# Mutating a nanobody against a Fusarium RanBP2-type domain-containing protein

A loop tyrosine, set between an alanine and a glycine, marked the binding site on the target, a RanBP2-type domain-containing protein from Fusarium. The binder was a 121-residue nanobody. All structures were modeled, so every effect on binding is a prediction rather than a measurement.

Target sequence: MSEMEGVVATQAVVAMDITEPDPHESRDENKPAFDIKKPKPTIQIRDNLLYWKCNQTLHDGSVCGSYNELDFKQCKDCKSRRGIGDDGTDAYGTKIAKIVFVNNKNGEELWQYASEE

Starting nanobody: QVQLQESGGGLEQPGGSLRLSCATSGVISSRSPRGWYRQAPGKQRELVATFIRISRIRYADFVEGRFTISRDNAKNTVYLQMNGLRPEDTAVYYCHAVLLDRELNKFIFYWGQGTQVTVSS

Computed backbone of the complex, before any changes:
Amino acid sequence: MSEMEGVVATQAVVAMDITEPDPHESRDENKPAFDIKKPKPTIQIRDNLLYWKCNQTLHDGSVCGSYNELDFKQCKDCKSRRGIGDDGTDAYGTKIAKIVFVNNKNGEELWQYASEE
Amino acid sequence: QVQLQESGGGLEQPGGSLRLSCATSGVISSRSPRGWYRQAPGKQRELVATFIRISRIRYADFVEGRFTISRDNAKNTVYLQMNGLRPEDTAVYYCHAVLLDRELNKFIFYWGQGTQVTVSS
Repeated sequence: MSEMEGVVATQAVVAMDITEPDPHESRDENKPAFDIKKPKPTIQIRDNLLYWKCNQTLHDGSVCGSYNELDFKQCKDCKSRRGIGDDGTDAYGTKIAKIVFVNNKNGEELWQYASEE
Repeated sequence: QVQLQESGGGLEQPGGSLRLSCATSGVISSRSPRGWYRQAPGKQRELVATFIRISRIRYADFVEGRFTISRDNAKNTVYLQMNGLRPEDTAVYYCHAVLLDRELNKFIFYWGQGTQVTVSS
């Protein structure tokens, strides 16, 4: 089972490779897993990233949409674990980031912010 | 429910000072935004200063270092110290808070009744 959220590429991308260390570092270089026009994905939690919105699709085909405090990685309503595709919001509910990758070994999340700080 | 009550407005001369207070009744997280907006006649309500979270503050550009927001968590009160007042600071000043209501899954905006600040030349 592939643990990469996007399509695994064969080229290395410096600073973006959070998978297990690979001596070749060349995988994924030609296929960015994120919107290249936005800031590079990061593990950094900005001061204004306070909530996350669960985008889990429920049994009836609807999207959960629940807002959750950032410190809690399980959605209060649908109980899904926070993951790729969930949005980060500021204190007003404005989407300011999205999870684009989760490291399956240590649970580290890469957030891509909508704009530079 | 959360209620906000402003006080401290009044009439001042240019260059003068006022200190606004906003007492909060009800339960509100220190992580919730709390701050001040203002509205002059015929204009849209605009941000003045706000806590974004525990210690992070955002000021509007027009403040230019003249105003300082602070709080006393024990009194559940937020303050706006206004120095160097100018006629263009004349407005109704509103205390504001934003909370995520978990039962409604909505961000709820709370406003006080407002306090008038008038700066005459």

Residues are numbered sequentially along each chain, without an antibody numbering scheme. Each step mutated the parent sequence, meaning the best nanobody so far, and was compared with it.

Initially, the target's loop residue Tyr92 met the binder's Pro33 in CDR1 and Val98, Phe107 and Phe109 in CDR3. CDR3 also covered the target's strand residues Tyr51 and Tyr67, while CDR2 reached target Asp47.

## 1. Positions 56, 100 and 107

Arg56→Phe, Leu100→Tyr and Phe107→His together were predicted to diminish binding sharply. In CDR2, Arg56 had formed a salt bridge with target Asp47. In CDR3, Leu100 and Phe107 had rested against target Tyr51 and Tyr67, with Phe107 extending to Ala91, Tyr92 and Gly93. The variant could not be placed reliably, leaving its contacts unknown.

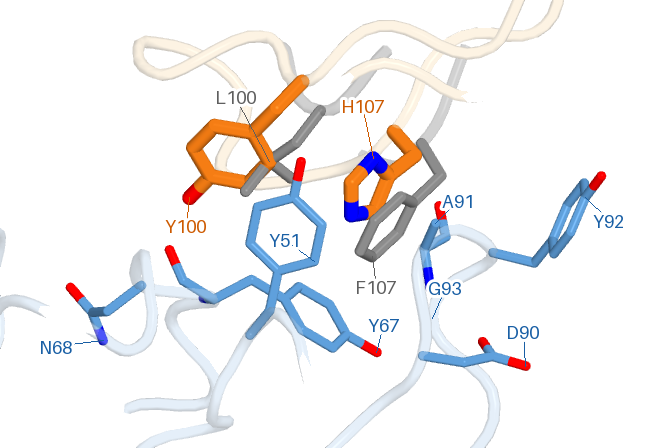
Phe107→His and Leu100→Tyr overlaid on the parent's pose near target Tyr51, Tyr67 and Tyr92, with old side chains gray, new ones orange and target residues blue. These views use one predicted model apiece and draw its polar contacts as dashes; the description keeps to bonds found in a majority of the models.

## 2. Position 34

Arg34→Ile, in CDR1, was predicted to boost binding greatly. Neither side chain made steady contact with the target, so the contacts did not explain the gain, although an effect on the nanobody's own conformation was possible. This variant became the parent sequence.

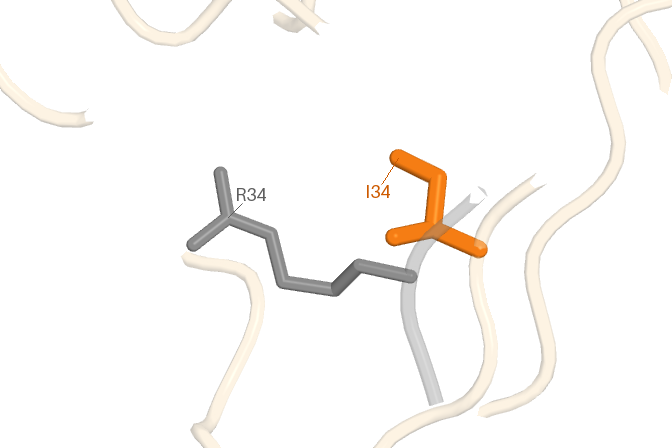
Arg34→Ile, with no target residue close enough to be drawn.

## 3. Positions 31, 52 and 53

Combining Arg31→Asn, Ile52→Glu and Arg53→Gly gave a large predicted boost in binding. In CDR1, Asn31 traded salt bridges with target Glu69 and Asp71 for contact with Leu50 and Tyr51. In CDR2, Ile52 had only grazed target Ala91, whereas Glu52 lay against Tyr92 and hydrogen-bonded to it. Gly53 gave up a salt bridge and hydrogen bond to target Asp47 and just brushed Leu50, while binder Arg56 gained contact with target Asn48.

A carboxylate suits a tyrosine hydroxyl, which may have helped, but no mutation was isolated. All three were carried forward.

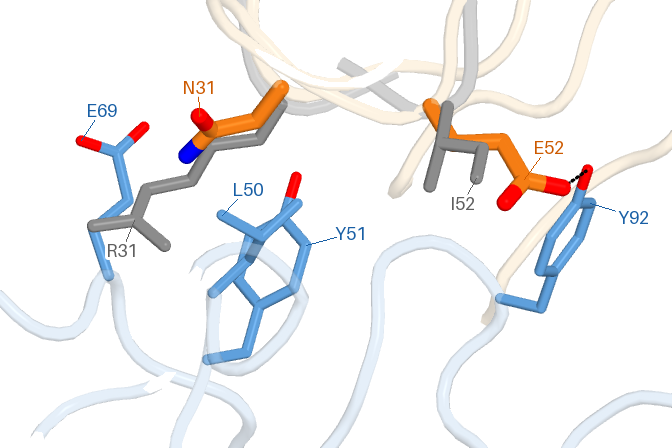
Arg31→Asn and Ile52→Glu near target Leu50, Tyr51, Glu69 and Tyr92, with the old binder overlaid on the new pose.

## 4. Positions 56, 102 and 107

Predicted binding was greatly diminished by Arg56→Trp, Arg102→Thr and Phe107→Leu. Trp56 still met target Asn48 but could not form the Asp47 salt bridge. In CDR3, Thr102 removed a positive charge beside target Lys76, formed a backbone hydrogen bond with it, and touched Tyr51 and Tyr67. Leu107, however, retained only target Tyr92. The losses apparently outweighed the gains, and the parent sequence was kept.

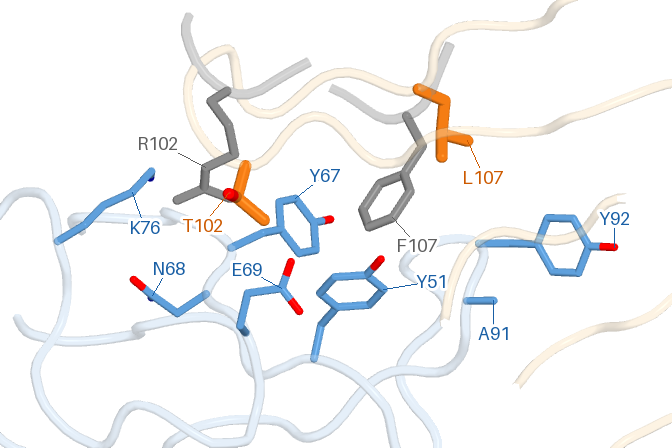
Arg102→Thr and Phe107→Leu among target Tyr51, Tyr67, Lys76 and Tyr92.

## 5. Position 107

Phe107→Val alone was predicted to diminish binding severely. No dependable model of the complex emerged. The phenyl ring had spanned the target's strand tyrosines and its Ala91–Gly93 loop, a surface probably too broad for valine's short, branched side chain.

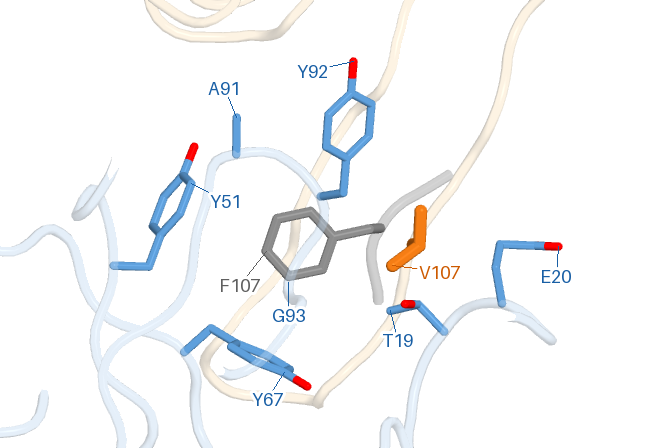
Phe107→Val overlaid on the parent's pose near target Tyr51, Tyr67 and Tyr92.

## 6. Positions 58, 98 and 106

With Arg58→Lys, Val98→Phe and Lys106→Glu, predicted binding diminished. Lys58 in CDR2 lost a faint contact with target Tyr92, Phe98 met that tyrosine as valine had, and position 106 stayed off the target. Elsewhere, binder Asn105 lost its packing against target Tyr67, and Phe107 lost target Ala91. The bulkier Phe98 may have shifted CDR3. The variant was dropped.

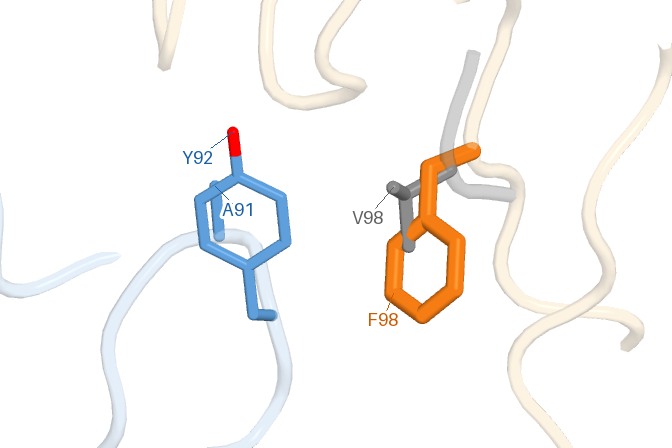
Val98→Phe beside target Ala91 and Tyr92.

## 7. Positions 31, 52 and 102

Asn31→Gly, Glu52→Asp and Arg102→Met were predicted to diminish binding substantially. Gly31 only skimmed target Leu50 and Ala91, and Asp52 touched Tyr92 without a hydrogen bond. Met102 lay against target Glu69 and Lys76 but lacked arginine's hydrogen bond to the Tyr67 backbone. Binder Arg56 also lost its salt bridge. New contacts from binder Ile54 and Asn105 apparently did not compensate.

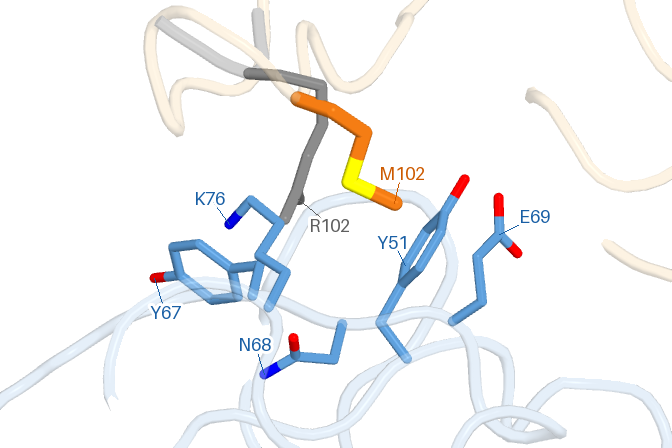
Arg102→Met near target Tyr67, Glu69 and Lys76.

## 8. Positions 31, 107 and 109

Asn31→Trp, Phe107→Val and Phe109→Asp produced a steep predicted fall in binding. Trp31 met target Asp47 and Leu50 but left Tyr51. Val107 reached target Tyr51, Tyr67 and Tyr92 yet missed Ala91 and Gly93, consistent with insufficient coverage. Position 109, already off the target in the parent sequence, stayed so. Binder Arg56 lost its salt bridge and its contact with target Asn48.

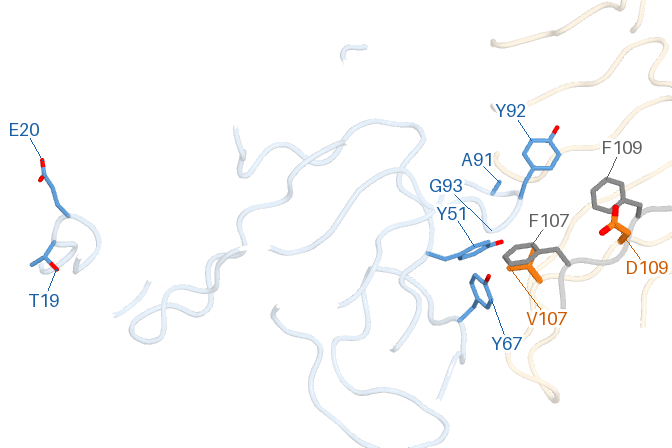
Phe107→Val and Phe109→Asp, shown with target Tyr51, Tyr67 and Ala91–Gly93.

## 9. Positions 52, 98 and 109

The set Glu52→Tyr, Val98→Phe and Phe109→His was predicted to diminish binding greatly. Tyr52 and Phe98 both touched target Tyr92, but the hydrogen bond from position 52 disappeared, and His109 made no steady contact. As in step 6, binder Phe107 lost target Ala91, suggesting that extra rings crowded this loop.

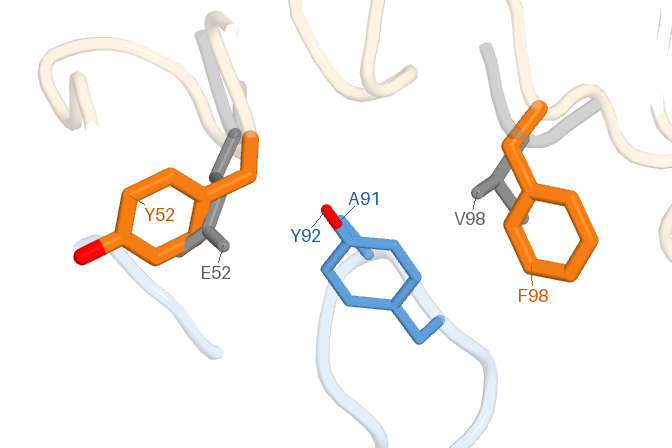
Glu52→Tyr and Val98→Phe beside target Ala91 and Tyr92.

## 10. Positions 56, 98 and 107

Arg56→Gly, Val98→Pro and Phe107→Leu strongly diminished predicted binding. The variant's placement was too uncertain to assign contacts. It lacked both the charge that paired with target Asp47 and the ring at 107, and proline may have constrained the CDR3 backbone next to target Tyr92.

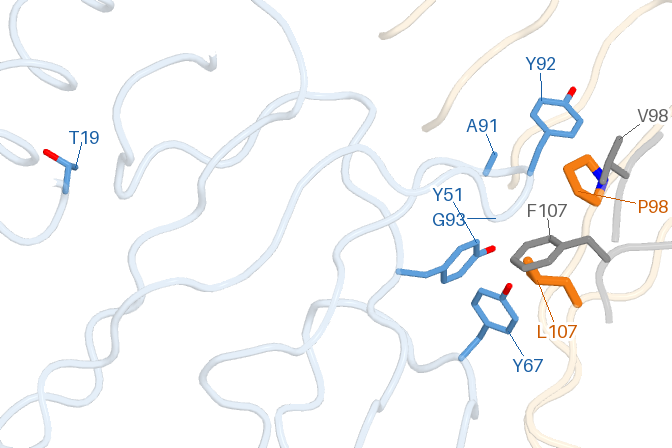
Phe107→Leu and Val98→Pro near target Tyr51, Tyr67 and Tyr92.

## 11. Positions 33, 52 and 102

Pro33→Ala, Glu52→Asp and Arg102→Ser left predicted binding essentially unchanged. Ala33 kept target Tyr92 but lost Ala91, and Ser102 made only glancing contact with target Lys76. Here Asp52 did hydrogen-bond to target Tyr92, as did binder Arg58, so the shorter acid alone probably did not explain step 7. The parent sequence was retained.

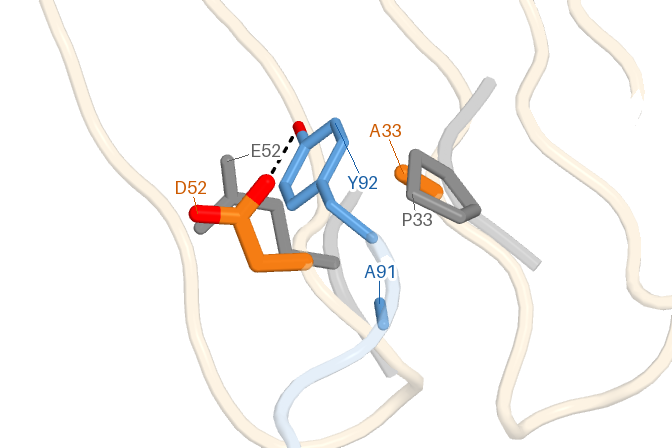
Glu52→Asp and Pro33→Ala beside target Ala91 and Tyr92.

## 12. Positions 33, 105 and 107

Binding was predicted to diminish markedly with Pro33→Trp, Asn105→Thr and Phe107→Met. Modeling gave no trustworthy pose. Asn105 had hydrogen-bonded to the backbone of target Gly65 and Tyr67, an arrangement threonine might not reproduce. The variant also added bulk where Pro33 had met target Tyr92 and replaced the ring at 107 with a flexible chain, so the causes could not be separated.

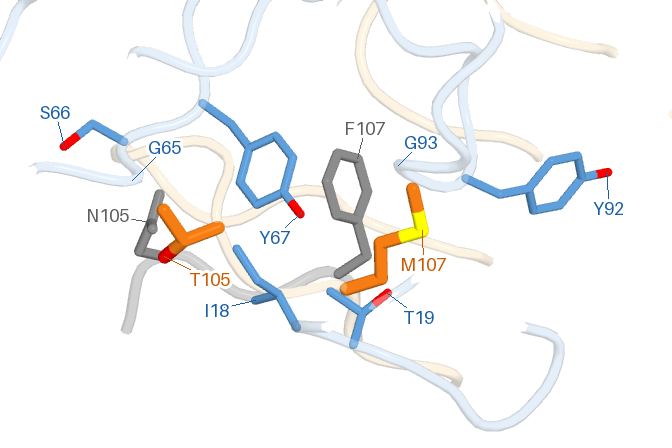
Phe107→Met and Asn105→Thr overlaid on the parent's pose near target Gly65, Ser66, Tyr67 and Tyr92.

## 13. Position 50

The single CDR2 mutation Thr50→Tyr was predicted to diminish binding sharply. Both side chains merely grazed target Tyr92, so the contacts offered no explanation. The larger ring may have disturbed neighboring binder residues.

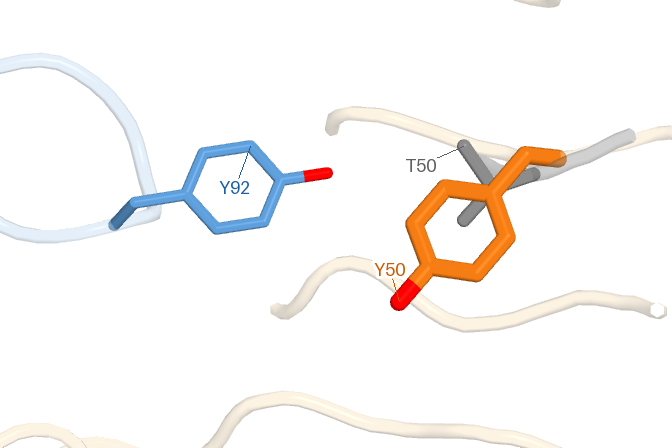
Thr50→Tyr near target Tyr92.

## 14. Positions 100, 102 and 107

A large predicted loss of binding followed Leu100→Trp, Arg102→Gln and Phe107→His. As in step 1, a variant with a large aromatic at 100 and histidine at 107 could not be positioned confidently. Crowding at target Tyr51 and Tyr67 and a smaller, more polar ring at 107 were both plausible causes.

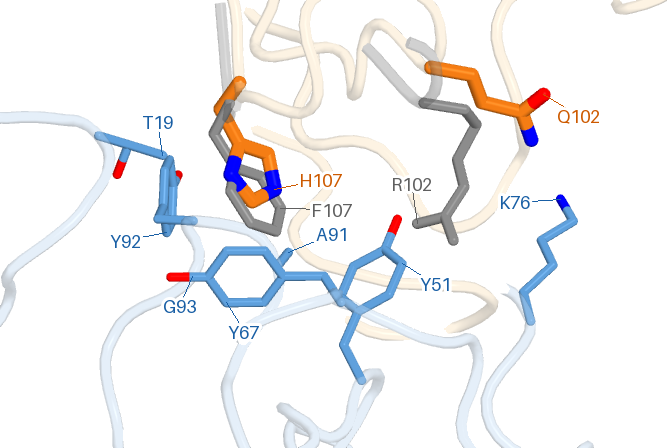
Phe107→His and Arg102→Gln overlaid on the parent's pose near target Tyr51, Tyr67, Lys76 and Tyr92.

## 15. Position 107

On its own, Phe107→Leu was predicted to diminish binding greatly. Leucine kept target Tyr51 and Tyr67 but lost the Ala91–Gly93 loop, and binder Asn31 lost target Leu50 and Tyr51. New hydrogen bonds from binder Asn105 to target Tyr67 and Asp77 did not offset this. Leucine had held only the loop side in step 4, suggesting that it could not cover both sides at once.

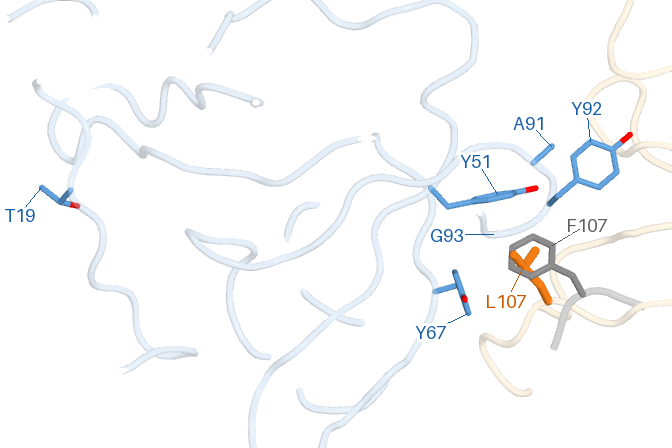
Phe107→Leu among target Tyr51, Tyr67 and Ala91–Gly93.

## 16. Positions 33, 108 and 109

Pro33→Ala, Ile108→Val and Phe109→Glu were predicted to boost binding. Ala33 again kept target Tyr92 without Ala91, and binder Arg56 added packing against target Asp47. CDR3 positions 108 and 109 had no steady target contact before or after. These small changes did not clearly account for the gain. All three mutations entered the parent sequence.

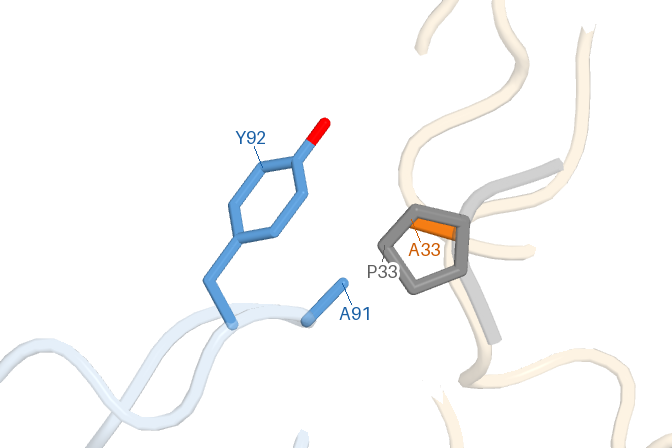
Pro33→Ala beside target Ala91 and Tyr92.

## 17. Positions 56, 100 and 107

Arg56→Trp, Leu100→Ala and Phe107→Gly were predicted to diminish binding drastically. No reliable complex was obtained. The mutations removed the charge facing target Asp47 and most of the nonpolar surface that had covered target Tyr51 and Tyr67, probably leaving too little to hold the pose.

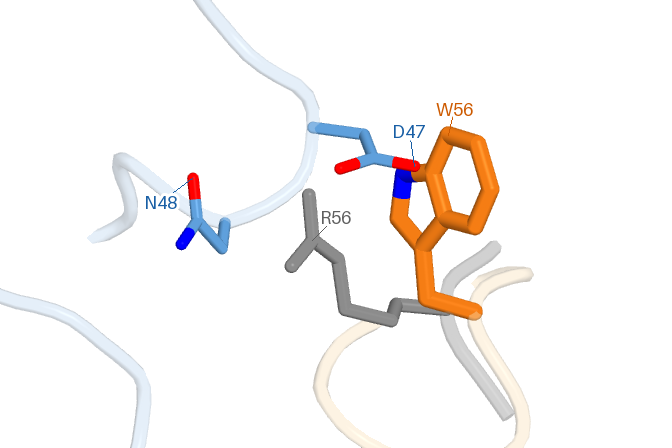
Arg56→Trp overlaid on the parent's pose near target Asp47 and Asn48.

## 18. Positions 55, 56 and 102

Ser55→Lys, Arg56→His and Arg102→Gln had no appreciable effect on predicted binding. His56 kept contact with target Asp47 and Asn48 without the salt bridge. Lys55 lay against Asp47, which serine had only brushed, and its charge may have compensated. Gln102 still touched target Lys76 without the like-charge pairing, but lost the Tyr67 backbone hydrogen bond and a salt bridge to Asp77. The parent sequence stood.

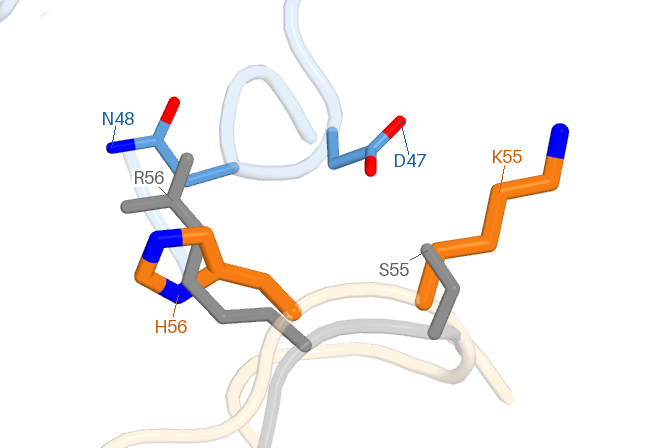
Arg56→His and Ser55→Lys beside target Asp47 and Asn48.

## The final design and what the target favored

The best design came from step 16 and carried Arg31→Asn, Pro33→Ala, Arg34→Ile, Ile52→Glu, Arg53→Gly, Ile108→Val and Phe109→Glu. It was predicted to bind far better than the starting nanobody, through a confidently modeled interface.

Final nanobody: QVQLQESGGGLEQPGGSLRLSCATSGVISSNSAIGWYRQAPGKQRELVATFEGISRIRYADFVEGRFTISRDNAKNTVYLQMNGLRPEDTAVYYCHAVLLDRELNKFVEYWGQGTQVTVSS

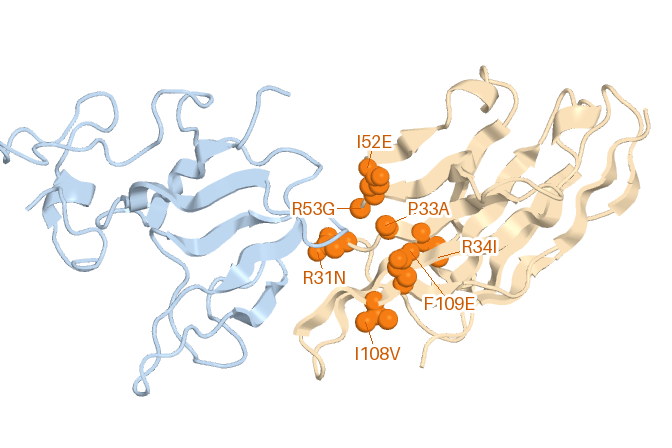
The final complex, with the target pale blue, the binder pale orange and side chains that differ from the start as orange spheres.

The predictions most clearly favored phenylalanine at binder position 107, spanning target Tyr51, Tyr67 and the Ala91–Gly93 loop. Valine and leucine each fell short alone, and every combination that replaced this ring fared much worse. Nearby, the favored designs kept Leu100 against the strand tyrosines, Asn105 bonded to the target backbone and Asn31 against target Leu50 and Tyr51, although these were varied only in combination.

Around target Tyr92, the models favored a hydrogen-bonding acid at binder position 52 and compact side chains at 33, 50 and 98. Near target Asp47, they favored a positive charge, from Arg56 or possibly Lys55. Binder position 102 appeared more tolerant, accepting serine or glutamine in combinations, and isoleucine was strongly preferred to arginine at 34 despite making no steady contact. The predictions argued against shrinking Phe107 and against adding bulky aromatics around the target's tyrosines.